# Antibody Fv variants against an archaeal histone

Target, a histone from Candidatus Woesearchaeota archaeon: MAVKRATTIPKAPLARIMMQSGAQRISSDALDVLVEVLEDKALEIANQAVKISKHAGRKTVNDGDIRLAAKK

Starting Fv, with heavy (HC) and light (LC) chains each numbered sequentially: VH: EVQLVQSGAEVKKPGASVKVSCKASGYNFFRGAIHWVRQAPGQGLEWIGGIRILVRKTKYRQKFQGRVTMTADTSTSTVYMELSSLRSEDTAVYYCARAPKPFQLEIPPQALDVWGQGTLVTVSS VL: DVQVTQSPSSLSASVGDRVTITCRSSQSLELGNGKNVLSWYLHKPGKAPQLLIYEASNRFSGVPDRFSGSGSGTDFTLTISSLQPEDFATYYCMQLYNLRVTFGQGTKVEIK

Modelled complex:
Amino acid sequence: MAVKRATTIPKAPLARIMMQSGAQRISSDALDVLVEVLEDKALEIANQAVKISKHAGRKTVNDGDIRLAAKK
Amino acid sequence: EVQLVQSGAEVKKPGASVKVSCKASGYNFFRGAIHWVRQAPGQGLEWIGGIRILVRKTKYRQKFQGRVTMTADTSTSTVYMELSSLRSEDTAVYYCARAPKPFQLEIPPQALDVWGQGTLVTVSS
Amino acid sequence: DVQVTQSPSSLSASVGDRVTITCRSSQSLELGNGKNVLSWYLHKPGKAPQLLIYEASNRFSGVPDRFSGSGSGTDFTLTISSLQPEDFATYYCMQLYNLRVTFGQGTKVEIK
Repeated sequence: MAVKRATTIPKAPLARIMMQSGAQRISSDALDVLVEVLEDKALEIANQAVKISKHAGRKTVNDGDIRLAAKK
Repeated sequence: EVQLVQSGAEVKKPGASVKVSCKASGYNFFRGAIHWVRQAPGQGLEWIGGIRILVRKTKYRQKFQGRVTMTADTSTSTVYMELSSLRSEDTAVYYCARAPKPFQLEIPPQALDVWGQGTLVTVSS
Repeated sequence: DVQVTQSPSSLSASVGDRVTITCRSSQSLELGNGKNVLSWYLHKPGKAPQLLIYEASNRFSGVPDRFSGSGSGTDFTLTISSLQPEDFATYYCMQLYNLRVTFGQGTKVEIK
């Protein structure tokens, strides 16, 4: 079952989200762009959330850290 | 071998525009960004702007906002920088340079690892 | 906006000397993962700039081990442990984050 692959956000769930949002079809190129946009946002949030948790003296990133990072 | 090859030297009059090309090879052109940096005579390196190729996101230094446009042609793996309303102080060597994006989900090294050979743009009356 | 300032603006040194160039950032360049988004470049007249050090302390491929980088947060140093004739050049620190770039003003290293 597990397949070795590059670290990336899986495209199939994103295609399902696009269909649920009203897309009839979505191109492979469109999914590539969507992945890159989401990766950039996820990395931005992760960087901020890790800083927040470290500032609070914690080793674990909590849900509150994510909520605070996502507002910025 | 990763390479960035730029178009040749240009001589322009004040008020004209120049469009410099930067052809990439030896890597996945969609991965990463191309930045443009110039050096005027007697000056240091000056960042002009950058473009993320896949998403076509651009950012420009404020002093160039409104005069510079960066585009990419994915069919030829080429980035263009167009600078309009040229002035004598725009005389410089213009470089393109790559900021790579790793294959894995991680923060990129945030450096300009491969540079083009430079393009001299001379603006004179 | 992030500013980076180099010191000194120029220096003269002899072959074999230890050379130290500093770079100071107006904001911390340290990311949550501990990496610092500061890089160093060598630039000779008539040639493209060359990457020397990335992430503050990592030597780029092919760069001689006499070049080393150190520092974190806001204060960074490039050290050339034993200056060679080919090392006369202008050196730049640079920060890059989120598609924005800032260069230091440069440090010209001249051989006596």

All structures and outcomes below were computed rather than measured, and remain unverified predictions.

Step 1. LC G32T replaced a CDR-L1 glycine whose backbone hydrogen-bonded to target Asn47 and Lys54. Taken on its own, the mutation was predicted to strongly disfavor binding, and the starting design remained the template, the best design so far. The variant could not be placed reliably on the target. A backbone this close to the target helix probably left little room for a branched side chain.

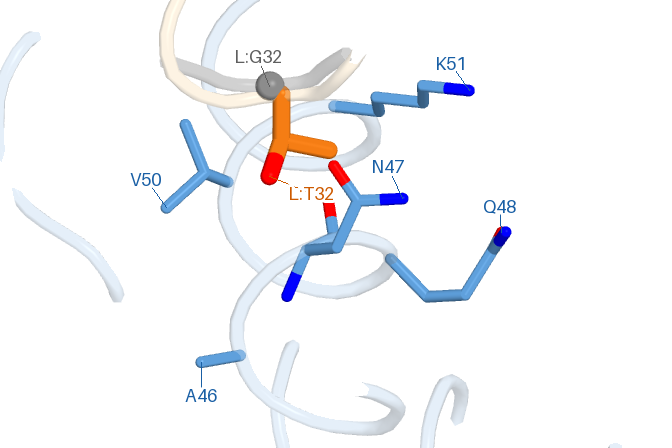
LC G32T overlaid on the template's pose, with the old residue in gray, the new side chain in orange and target residues, including Asn47 and Lys51, in blue. Only one of the repeated predictions is pictured each time, with dashes for its possible hydrogen bonds; some don't hold up in repeat predictions, and the text doesn't count them.

Step 2. LC L31T altered the neighboring leucine, which rested against target Asn47. In this variant, the modelled interaction was weakened, and leucine was kept. The new contacts were uncertain, but the shorter, more polar threonine may have covered less of the helix.

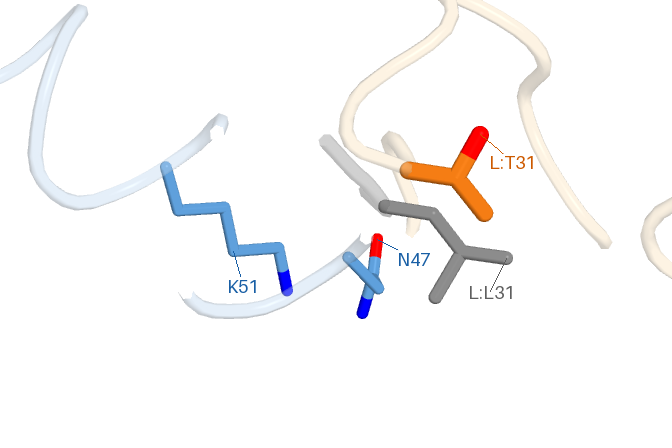
LC L31T beside target Asn47 and Lys51.

Step 3. HC L105F enlarged a CDR-H3 leucine that lay against target Thr7 and Glu39. On this prediction, binding would be about the same, so the template was unchanged. The ring contacted target Thr7, Thr8 and Ile9, suggesting that new packing there offset the packing lost at Glu39.

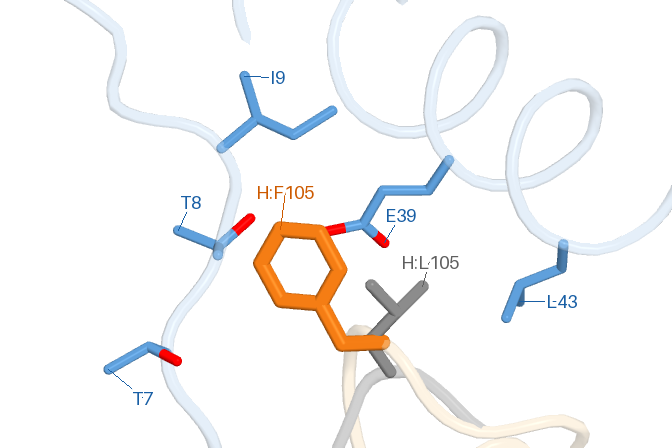
HC L105F with target Thr7, Thr8, Ile9, Glu39 and Leu43.

Step 4. HC F103P was tried at a CDR-H3 residue that only grazed target Ala6. Binding rose, per the model, and the variant became the template. Proline made only marginal contact with target Ala6 and Thr7. Elsewhere, HC Ile107 gained packing against target Asn47, while HC Lys101 lost its salt bridge to target Glu39. Proline restricts the backbone and may have favored a better-fitting loop shape.

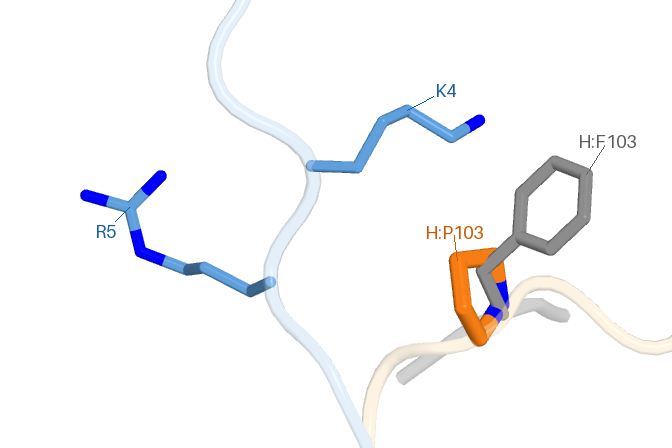
HC F103P near target Lys4 and Arg5.

Step 5. LC G32Y placed an aromatic ring on the residue whose backbone bonded to target Asn47 and Lys54. Its effect on binding was evaluated, and the prediction was strongly unfavorable, so glycine stayed. No dependable binding geometry emerged. As with threonine, crowding against the helix was a plausible cause.

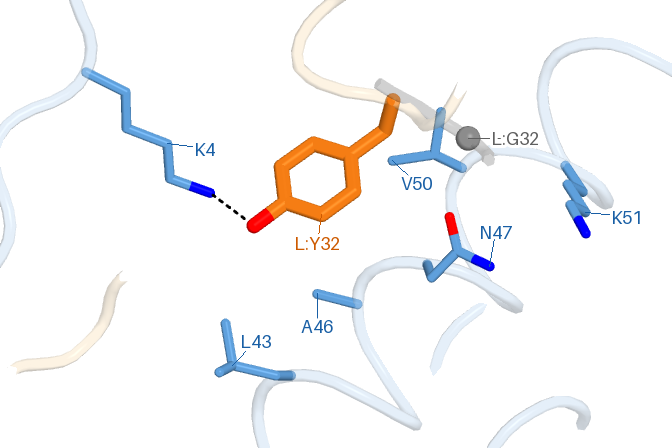
LC G32Y with target Leu43, Asn47, Val50 and Lys51.

Step 6. LC N33T changed a CDR-L1 asparagine that had no consistent contact with the target. Taken alone, it appeared to disfavor binding in the model and was dropped. The variant's placement was uncertain, and direct contacts did not explain the result. The asparagine may have supported the loop conformation around LC Gly32.

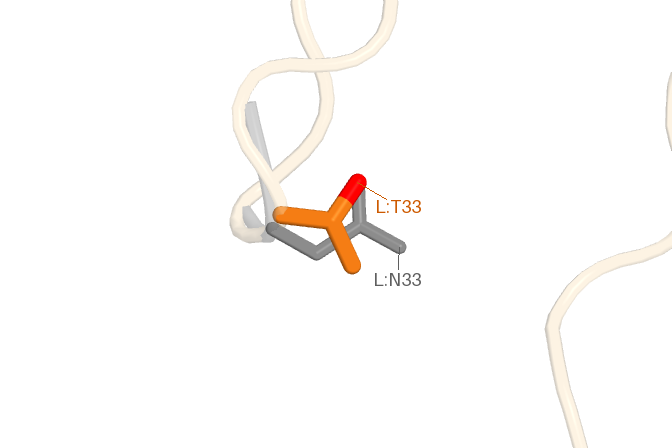
LC N33T, with no target residue close enough to be drawn.

Step 7. LC G32L introduced an aliphatic side chain at the glycine bonded to target Asn47 and Lys54. The predicted interaction was greatly weakened, and the template was retained. Again the complex was poorly defined. Polar, aromatic and aliphatic replacements had all fared badly, pointing to a need for glycine's small size or backbone freedom.

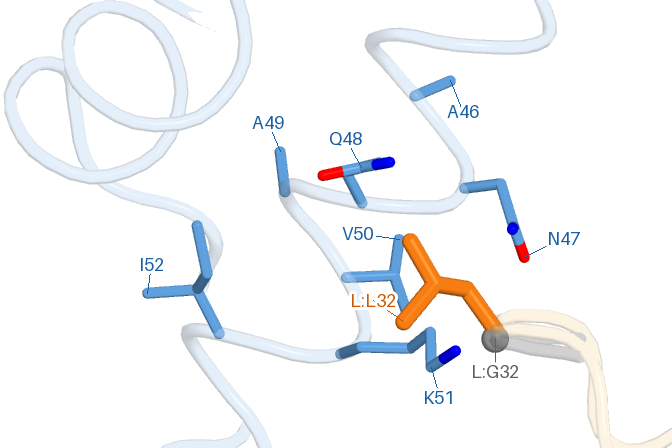
LC G32L overlaid on the template's pose, beside target residues Ala46 through Ile52.

Step 8. HC I107N replaced the CDR-H3 isoleucine that had come to lie against target Asn47. On this prediction, the mutation would make binding weaker, and it was not kept. No trustworthy contacts could be assigned. Although two asparagines can hydrogen-bond, nonpolar packing seemed to suit this site better.

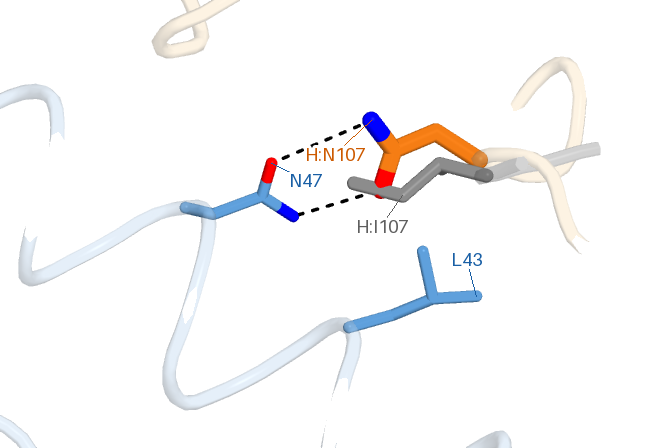
HC I107N beside target Leu43 and Asn47.

Step 9. HC E106R reversed the charge of a CDR-H3 glutamate in light contact with target Leu43. Binding dropped, per the model, and glutamate was retained. Arginine only brushed target Ala6, Thr7 and Leu43, and HC Ile107 lost its packing against target Asn47. Despite the acidic target residues nearby, the new charge formed no salt bridge and may have displaced the loop.

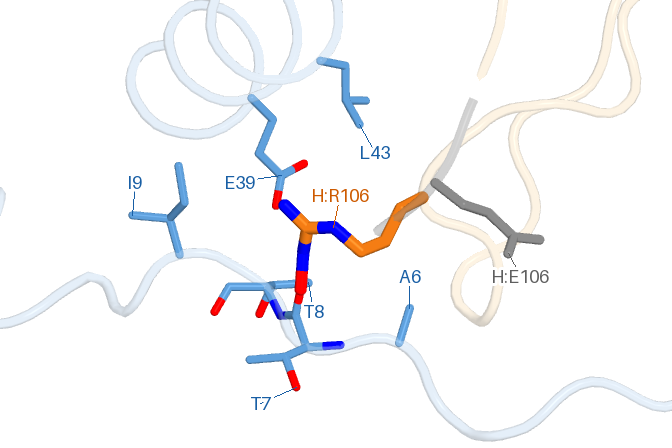
HC E106R with target Ala6, Thr7, Glu39 and Leu43.

Step 10. HC E106F exchanged the same glutamate, at the edge of target Leu43, for an aromatic residue. The computed effect on binding was unfavorable, and the template stood. Phenylalanine packed against target Thr7, Thr8, Glu39 and Leu43. However, HC Leu105 lost its packing with the last two, and HC Lys101 lost its salt bridge to target Asp40. The ring apparently gained its contacts at its neighbors' expense.

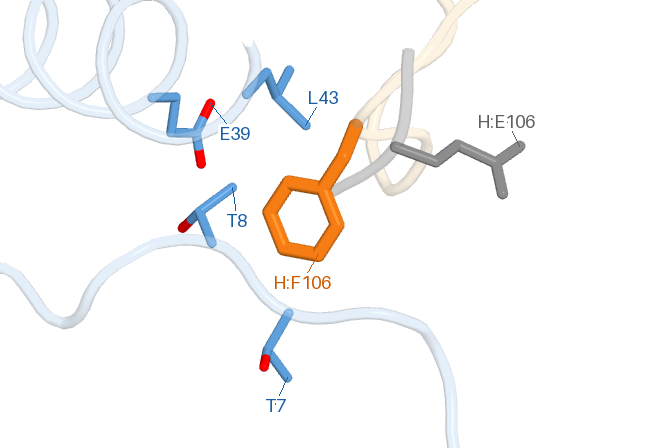
HC E106F with target Thr7, Thr8, Glu39 and Leu43.

Step 11. LC N33P replaced the CDR-L1 asparagine that lacked a stable target contact. By itself, the mutation was predicted to strongly disfavor binding and was discarded. The model gave no reliable arrangement of the complex. Proline and threonine both limit backbone geometry more than asparagine does, so both results were consistent with a role in shaping the loop.

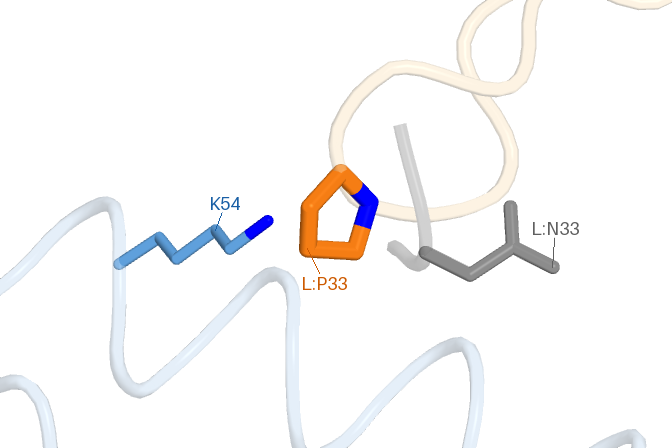
LC N33P overlaid on the template's pose, near target Lys54.

Step 12. HC R52K changed a CDR-H2 arginine that formed a salt bridge with target Asp40. In this variant, the modelled interaction was strengthened, and the mutation joined HC F103P in the template. Lysine formed the same salt bridge, so the contacts did not explain the gain. Its smaller charged group may have fitted more easily against the helix.

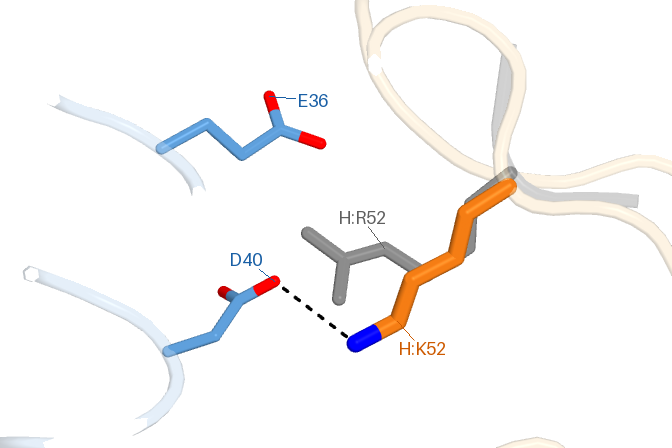
HC R52K beside target Glu36 and Asp40.

Step 13. HC P103W replaced the proline from step 4, which now only skimmed target Thr7. On this prediction, binding would be weaker, and proline stayed. Tryptophan packed against target Arg5 and Ala6, and HC Gln104 also gained contact with that alanine. Proline had thus outranked two aromatic residues, suggesting that backbone shape mattered more here than added contact.

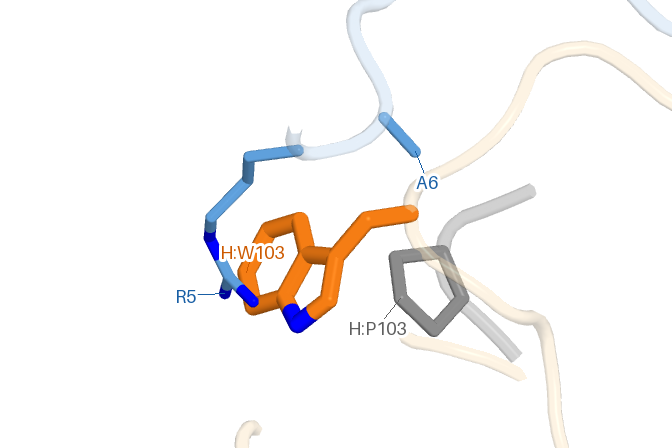
HC P103W beside target Arg5 and Ala6.

Step 14. HC L105Y was tried at the leucine resting on target Glu39. Binding dropped sharply, per the model, and leucine was kept. Tyrosine contacted target Thr7, Thr8 and Glu39, and HC Lys101 regained its salt bridge to that glutamate, but HC Ile107 lost its packing against target Asn47. Because phenylalanine had been tolerated, ring size alone was an unlikely cause. The hydroxyl may have been poorly accommodated, or the loop, now containing HC Pro103, may have been less able to adjust.

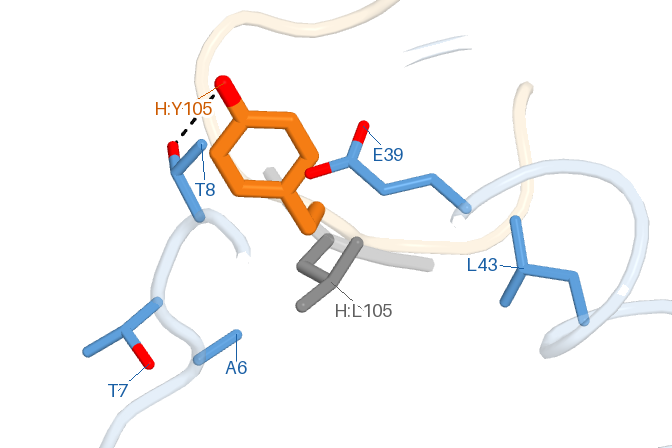
HC L105Y with target Thr7, Thr8, Glu39 and Leu43.

Step 15. HC F30R replaced a CDR-H1 phenylalanine that scarcely reached target Glu36. Its effect on binding was evaluated, and the prediction was favorable, so it was carried forward. Arginine formed salt bridges with target Asp29 and Asp32 and packed against the latter. A long, positively charged side chain probably suited this acidic patch better than a nonpolar ring.

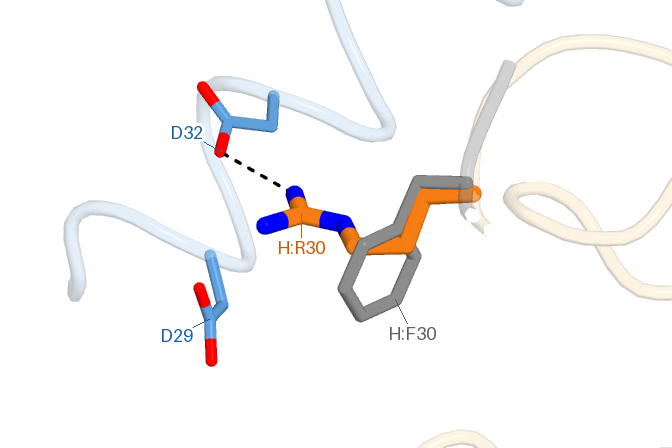
HC F30R beside target Asp29 and Asp32.

The best design overall combined HC F30R, R52K and F103P. It was predicted to bind far better than the starting design, with moderate confidence in the modelled interface.

Final sequence: VH: EVQLVQSGAEVKKPGASVKVSCKASGYNFRRGAIHWVRQAPGQGLEWIGGIKILVRKTKYRQKFQGRVTMTADTSTSTVYMELSSLRSEDTAVYYCARAPKPPQLEIPPQALDVWGQGTLVTVSS VL: DVQVTQSPSSLSASVGDRVTITCRSSQSLELGNGKNVLSWYLHKPGKAPQLLIYEASNRFSGVPDRFSGSGSGTDFTLTISSLQPEDFATYYCMQLYNLRVTFGQGTKVEIK

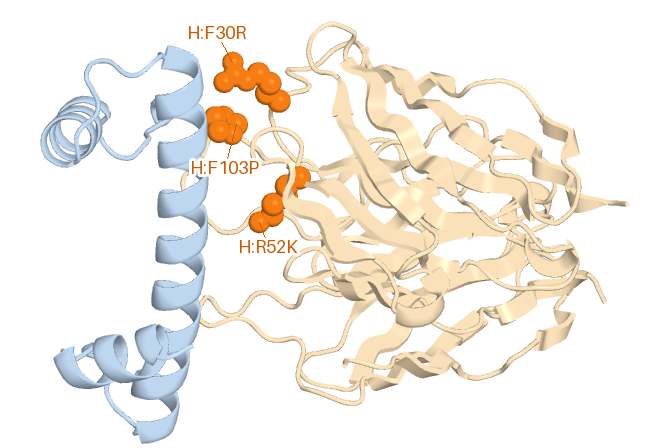
The final complex, with the target in pale blue, the binder in pale orange and the side chains that differ from the start as orange spheres.

Overall, the predictions favored positive side chains facing the target's acidic helical surface: HC Arg30 at Asp29 and Asp32, and HC Lys52 and Lys101 at Asp40. Aliphatic residues supplied much of the packing. HC Leu54 and Val55, which were not varied, covered target Asp32, Val33, Glu36 and Val37, while HC Leu105 lay against target Glu39 and Leu43. Target Asn47 was a focus of the interface, receiving packing from HC Ile107 and LC Leu31 and hydrogen bonds from the LC Gly32 backbone and the unvaried LC Tyr97, which also bonded to target Glu44.

The predictions also favored residues that probably set loop shape: glycine at LC 32, asparagine at LC 33, proline at HC 103 and glutamate at HC 106. They argued against adding a side chain at LC 32, placing small polar residues at LC 31 or HC 107, and introducing bulky CDR-H3 residues that gained contacts while removing the proline or disrupting neighboring interactions.